# Side-chain substitutions in a minibinder against the antitoxin HicB

The target is the bacterial antitoxin HicB.

Target sequence: MSVMRHEGYEAAVEYDEDASIFHGEVLNLRDVITFQGRSVDELKQAFADSVEDYRAFCRARGEEPEKPYSGQFLVRTEPSLHRAAASAARHAGVSLNRWVTAALQRAVDSRS

Starting minibinder sequence: SNPGDRTYRLTVWEKDEKGEIAPIFEVEAKQSPSGTFKAILRALFPMPDPKERLARAIESFIEKLKAAQ

A model of the two together, with the target as the first chain:
Amino acid sequence: MSVMRHEGYEAAVEYDEDASIFHGEVLNLRDVITFQGRSVDELKQAFADSVEDYRAFCRARGEEPEKPYSGQFLVRTEPSLHRAAASAARHAGVSLNRWVTAALQRAVDSRS
Amino acid sequence: SNPGDRTYRLTVWEKDEKGEIAPIFEVEAKQSPSGTFKAILRALFPMPDPKERLARAIESFIEKLKAAQ
């Protein structure tokens, strides 16, 4: 997996052979943040600079920068709901995490 | 921010259904002395599938920069 990390932010990285350049994009934010570098060291510096630029961009607008989403969070539920979800996952032949993720995806998709 | 970078700040506008021009994206781009780019793009209003529309805006922005070079 070609992912870089900086101060809790993650970026996907790919190499463009035709242009001989690395391209990076910061993941899991509403805003699109991209950067380039011709070497790994230059790319790392460009990533760090892009994070600082994003923070300044937000502060200039009176906003807090978006917190990076890791995809991990704690959910506390009633024990009976926890048991029911675990049972449903077992019957579906998937892990509890997978079952819950699918349920969250359906709920998000139905908001339209 | 790097002192050698060249900074571009752009607002992208489109005509709405009433024929009035409205801003849709804000772009801040920086070009390093070696020619590499960094960019931040933000949608200025809520939209369905904002990542798709921002990707199209990035492509348009890049084309405009190439034309200026």

All structures and binding outcomes described here are computed, not measured.

1. Ile24Ala/Lys38Arg changes an isoleucine with no steady target contact and a strand 3 lysine that lies against target Phe35, Ala46 and Asp49, forming salt bridges with Asp49 and Asp53. The variant ranks higher and becomes the working design. Binder Arg38 retains the packing and the Asp53 bridge. Its broad guanidinium group may suit this acidic patch, although neither substitution is isolated.

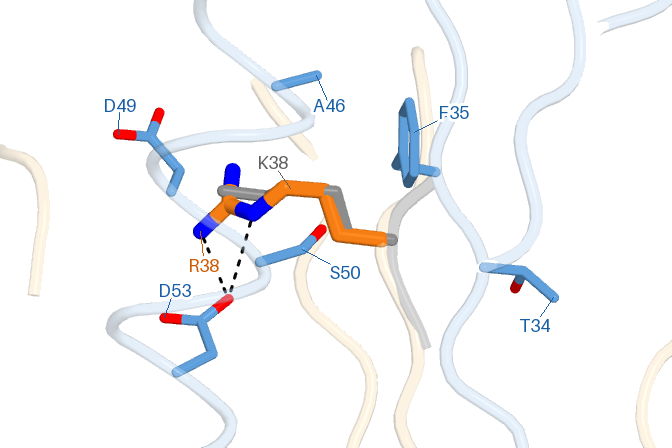
Lys38Arg beside target Phe35, Asp49 and Asp53, with the old side chain gray, the new one orange and target residues blue. In every panel, a dashed line is a polar contact in that particular model; the text goes by what most predictions agree on, which may be fewer bonds.

2. Lys30His/Phe37Val/Arg42Glu replaces a lysine paired with target Asp53, a phenylalanine whose backbone bonds to target Gln36, and an arginine bridging target Asp31 and Glu63. The combination is computed to be strongly unfavorable, and no reliable complex emerges. Glutamate facing the arginine's former acidic partners plausibly causes repulsion.

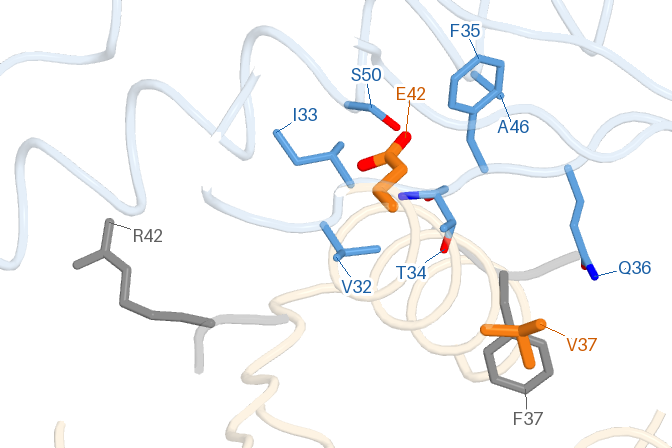
Arg42Glu and Phe37Val overlaid on the earlier pose, along target Val32 to Gln36.

3. In Glu28Asp/Arg38Ala/Leu41Met, the outgoing residues touch target Phe57, the Phe35/Asp53 patch and Val32, respectively. This variant ranks far lower and cannot be placed with confidence. Alanine can supply neither the arginine's reach nor its charge, which may account for part of the loss.

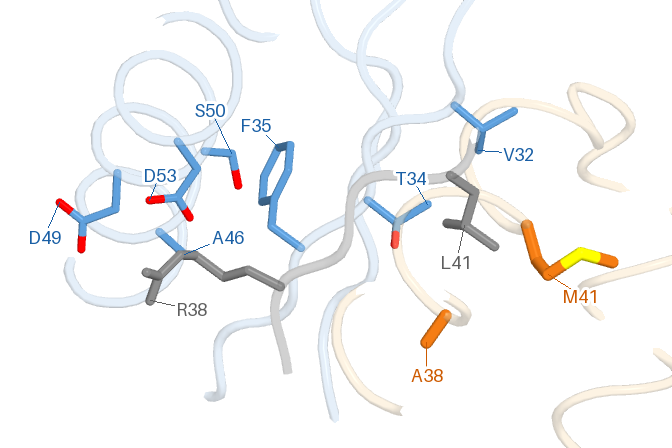
Arg38Ala and Leu41Met superposed on the earlier pose, near target Val32, Phe35 and Asp53.

4. Ala39Arg/Ile40Arg/Leu41Phe alters an isoleucine resting against target Asp53, Tyr54 and Phe57, together with neighbors whose backbones pair with target Thr34 and Val32. The ranking is essentially unchanged, and the working design stays. Binder Arg40 meets target Ile33 and Phe57, while binder Glu28 and Leu54 lose their packing. The backbone pairing survives, perhaps explaining the tolerance.

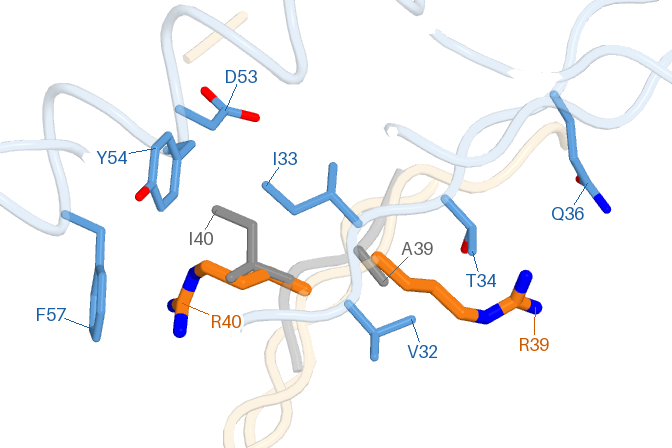
Ile40Arg and Ala39Arg with target Ile33, Thr34 and Phe57.

5. Arg38Val/Arg42Val/Leu54Phe exchanges the arginines that bridge target Asp53, Asp31 and Glu63, plus a helix leucine touching target Val32. It ranks far lower, with no dependable binding geometry. Short, neutral valines cannot form those salt bridges, a likely cost, though the bulkier helix residue could also contribute.

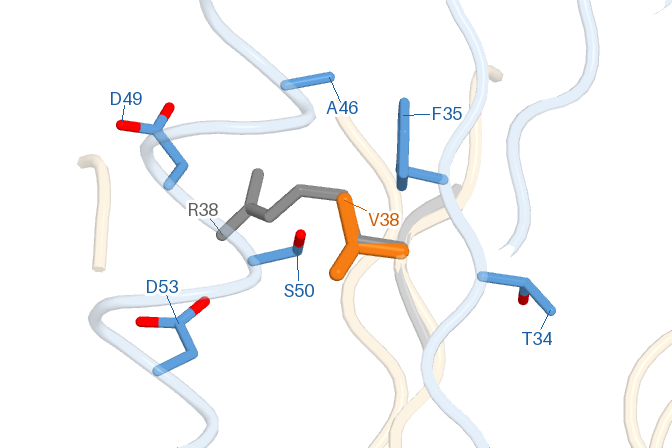
Arg38Val near target Phe35, Asp49 and Asp53.

6. Glu26Met/Arg38Leu/Ile40Asp acts on a glutamate paired with target Arg61, the arginine paired with target Asp53, and the isoleucine against target Tyr54 and Phe57. The computed effect is highly unfavorable, leaving the binder's placement uncertain. Besides removing complementary charges, the substitutions would put a carboxylate against a partly aromatic, partly acidic surface, probably a poor match.

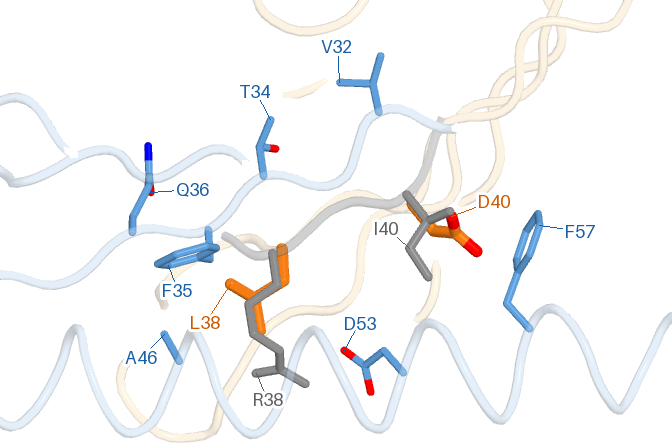
Arg38Leu and Ile40Asp laid over the earlier pose, with target Phe35, Asp53 and Phe57.

7. Gly35Gln/Thr36Gly/Lys51Ile changes a glycine grazing target Arg38, a threonine contacting target Gln36 and Arg38, and a lysine bridging target Glu25. The variant ranks lower. Binder Gln35 reaches target Gln45, Ala46 and Asp49, but the threonine's packing, the salt bridge and the hydrogen bonds from binder Ser34 disappear. These losses appear to outweigh the gain.

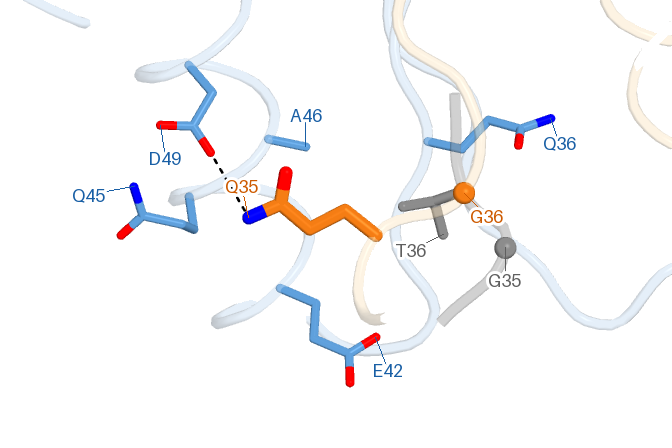
Gly35Gln and Thr36Gly near target Gln36, Gln45 and Asp49, with the old binder overlaid on the new pose.

8. Glu26Trp/Glu28Val/Gly35Trp replaces the strand 2 glutamates lying against target Phe57 and the glycine beside target Arg38. The result is computed to be much less favorable, and the complex is poorly defined. Losing the bridge from binder Glu26 to target Arg61 may matter, as may crowding by the tryptophans.

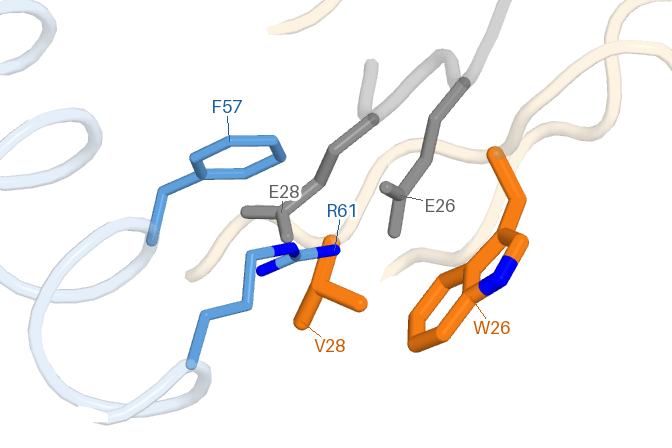
Glu26Trp and Glu28Val mapped onto the earlier pose, beside target Phe57 and Arg61.

9. Phe37Asn/Arg38Leu/Lys51Glu involves residues that engage target Gln36 through the backbone and target Asp53 and Glu25 through salt bridges. It ranks far below the working design, without a trustworthy docking arrangement. Leucine cannot pair with aspartate, and the new glutamate could repel target Glu25.

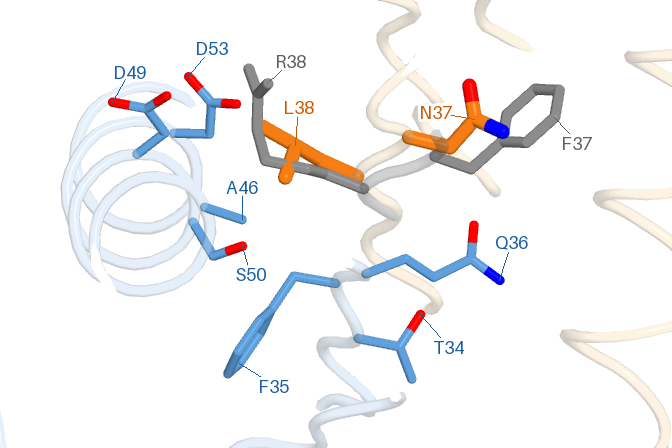
Arg38Leu and Phe37Asn with target Phe35, Gln36 and Asp53.

10. Asn2Glu/Phe37Leu changes a loop asparagine hydrogen-bonded to target Asp49 and the phenylalanine paired with target Gln36. The computed effect is about neutral, and the pair is not retained. Binder Glu2 makes no lasting contact, while Leu37 preserves the backbone bonds, suggesting that the aromatic ring is dispensable.

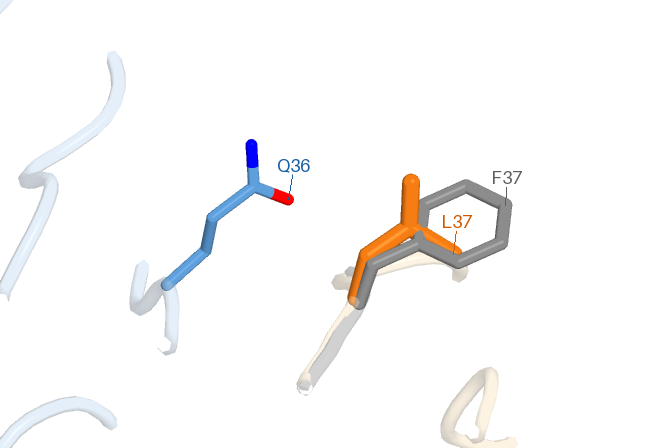
Phe37Leu opposite target Gln36.

11. Asn2Ser/Thr36His/Ile40Met replaces that same asparagine, the threonine against target Gln36 and Arg38, and the isoleucine against target Asp53, Tyr54 and Phe57. Computed to be favorable, it becomes the working design. Binder Ser2 loses the hydrogen bond, His36 contacts target Ile21 and Arg38, and Met40 additionally reaches target Ile33. Binder Pro50 and Lys51 gain packing, whereas Glu28 and Ser34 lose contacts. Broader nonpolar contact may help, but no single substitution can be credited.

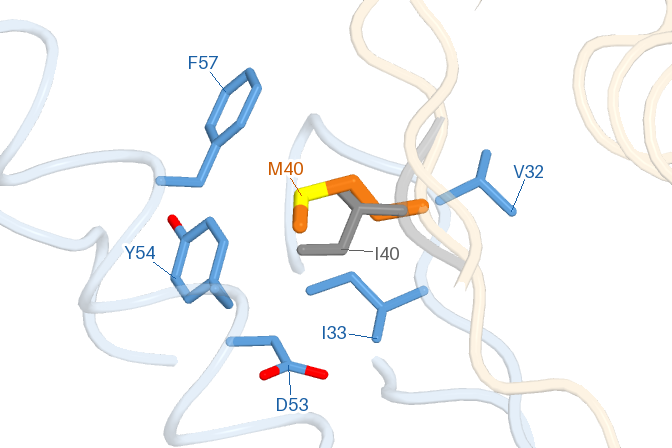
Ile40Met among target Ile33, Asp53, Tyr54 and Phe57.

12. Arg38Lys/Ala39Ile/Glu59Lys alters the arginine bridging target Asp53, the alanine paired with target Thr34, and a helix glutamate without steady target contact. The variant ranks far lower. Binder Lys38 bridges target Asp49 instead, Ile39 keeps the backbone bond, and Pro50 and Lys51 lose their packing. A preference for arginine would agree with variant 1, though the accompanying substitutions may share the cost.

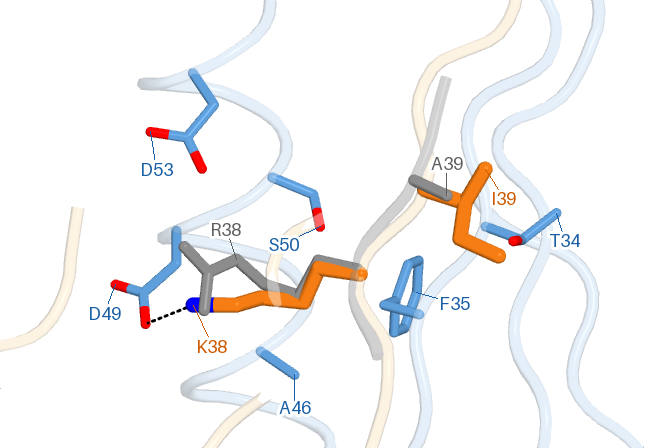
Arg38Lys and Ala39Ile near target Thr34, Asp49 and Asp53.

13. Ser2Lys/Arg38Tyr/Met40Phe changes a serine with no stable partner, the arginine at target Phe35 and Asp53, and the methionine spanning target Ile33 and Phe57. The outcome is computed to be strongly unfavorable, with no convincing bound arrangement. Rigid rings may fit poorly where flexible chains lay, and tyrosine lacks the positive charge.

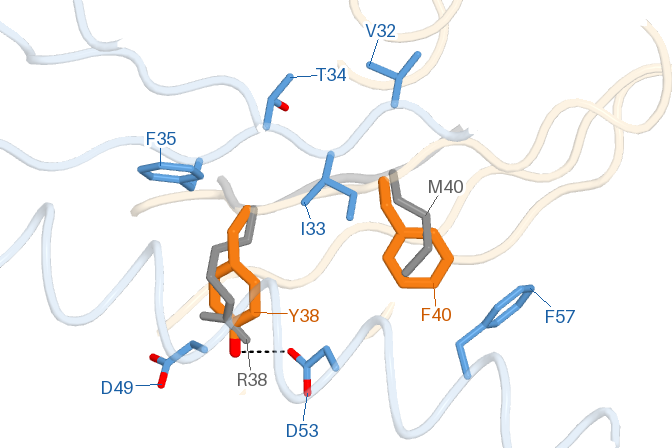
Arg38Tyr and Met40Phe with target Ile33, Phe35, Asp53 and Phe57.

14. His36Thr/Met40Ile reverts the histidine touching target Ile21 and Arg38 and the methionine touching target Ile33, Asp53, Tyr54 and Phe57. This pair ranks lower. Binder Thr36 trades target Ile21 for Gln36, Ile40 keeps the methionine's partners, and binder Glu28 and Ser34 gain contacts. The contacts do not readily explain the decline.

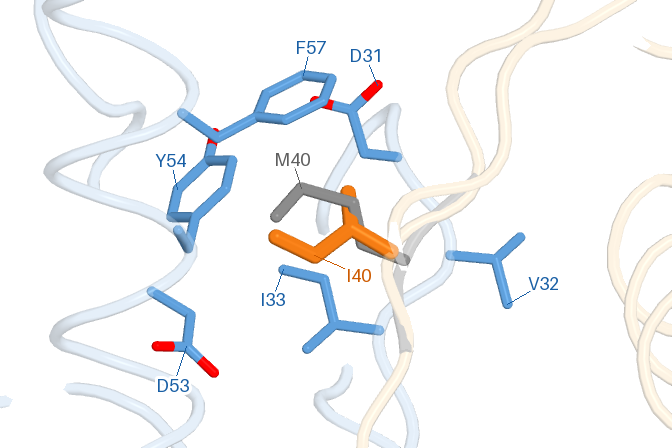
Met40Ile against target Ile33, Tyr54 and Phe57.

15. His36Trp/Arg38His exchanges the histidine beside target Ile21 and the arginine bridging target Asp53. The computed change is very unfavorable. Binder Trp36 shifts to target Ala46 and Asp49, while His38 hydrogen-bonds to target Ser50 and Asp53. A shorter, mostly neutral histidine apparently cannot make up for the salt bridge, although the tryptophan may also be disruptive.

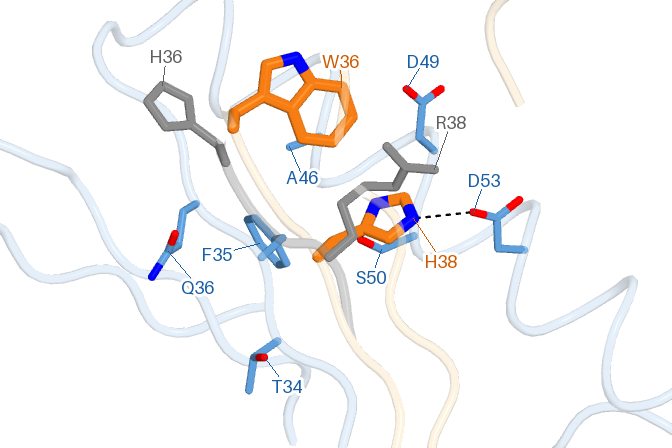
Arg38His and His36Trp near target Ala46, Asp49, Ser50 and Asp53.

16. His36Thr/Met40Ile/Leu41Gly repeats the reversions of variant 14 and also changes the leucine whose backbone pairs with target Val32. It ranks higher and is carried forward as the working design. Binder Gly41 keeps the backbone bond, Glu26 gains packing against target Phe57, and Ser34 bonds to target Arg38 and Glu42, while binder Pro50 and Lys51 lose contacts with target Val32 and Glu25. Comparison with variant 14 assigns the gain to Leu41Gly in this background. Removing the side chain may let the binder's helix settle differently over target Val32.

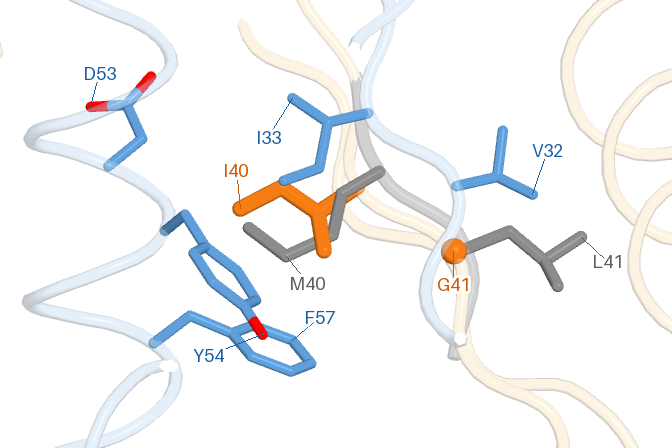
Met40Ile and Leu41Gly beside target Val32, Tyr54 and Phe57.

17. Glu28Gln/Ser32Lys/Phe37Trp replaces a glutamate brushing target Phe57, a serine without steady target contact, and the phenylalanine paired with target Gln36. It ranks far lower, and its binding mode is unresolved. The earlier contacts offer little explanation, though tryptophan might crowd the paired strands.

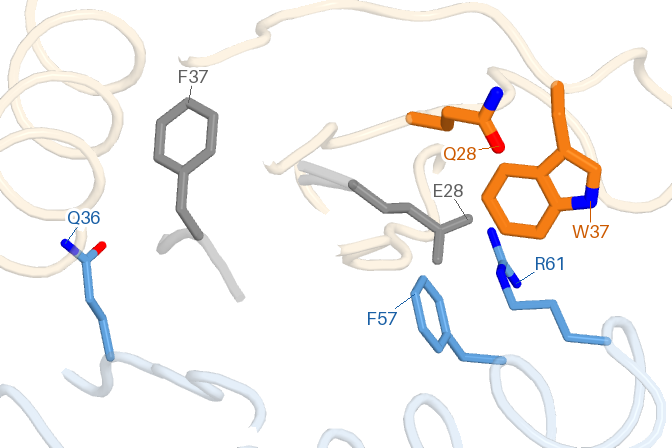
Phe37Trp and Glu28Gln superposed on the earlier pose, with target Gln36, Phe57 and Arg61.

The best design overall is variant 16, which carries Asn2Ser/Ile24Ala/Lys38Arg/Leu41Gly relative to the start. It ranks far higher than the starting design, and its interface is predicted with confidence.

Final sequence: SSPGDRTYRLTVWEKDEKGEIAPAFEVEAKQSPSGTFRAIGRALFPMPDPKERLARAIESFIEKLKAAQ

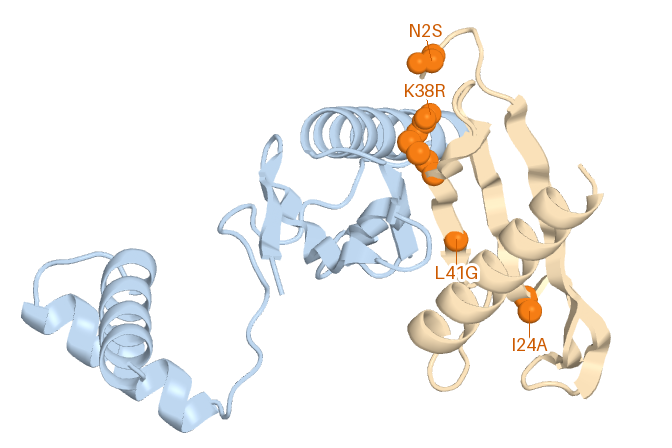
The final complex, with the target pale blue, the binder pale orange and side chains that differ from the start as orange spheres.

The predictions favor a binder whose strand 3 pairs, through the backbones of positions 37, 39 and 41, with target Gln36, Thr34 and Val32. On that strand they favor arginine at 38, reaching target Asp53; isoleucine or methionine at 40, against target Tyr54 and Phe57; glycine over leucine at 41; and arginine at 42, facing target Asp31 and Glu63. Around this core, binder Glu26 and Lys30 complement target Arg61 and Asp53, the small polar Ser34 and Thr36 meet target Arg38, and the aliphatic Leu54 and Ile58 cover target Val32.

The clearest change to avoid is replacing binder Arg38, since every variant that does so ranks far lower. Acidic residues at binder positions 40 and 42, and tryptophan at 35 to 37, also accompany large predicted losses. All of these occur alongside other substitutions, so their individual costs remain inferred.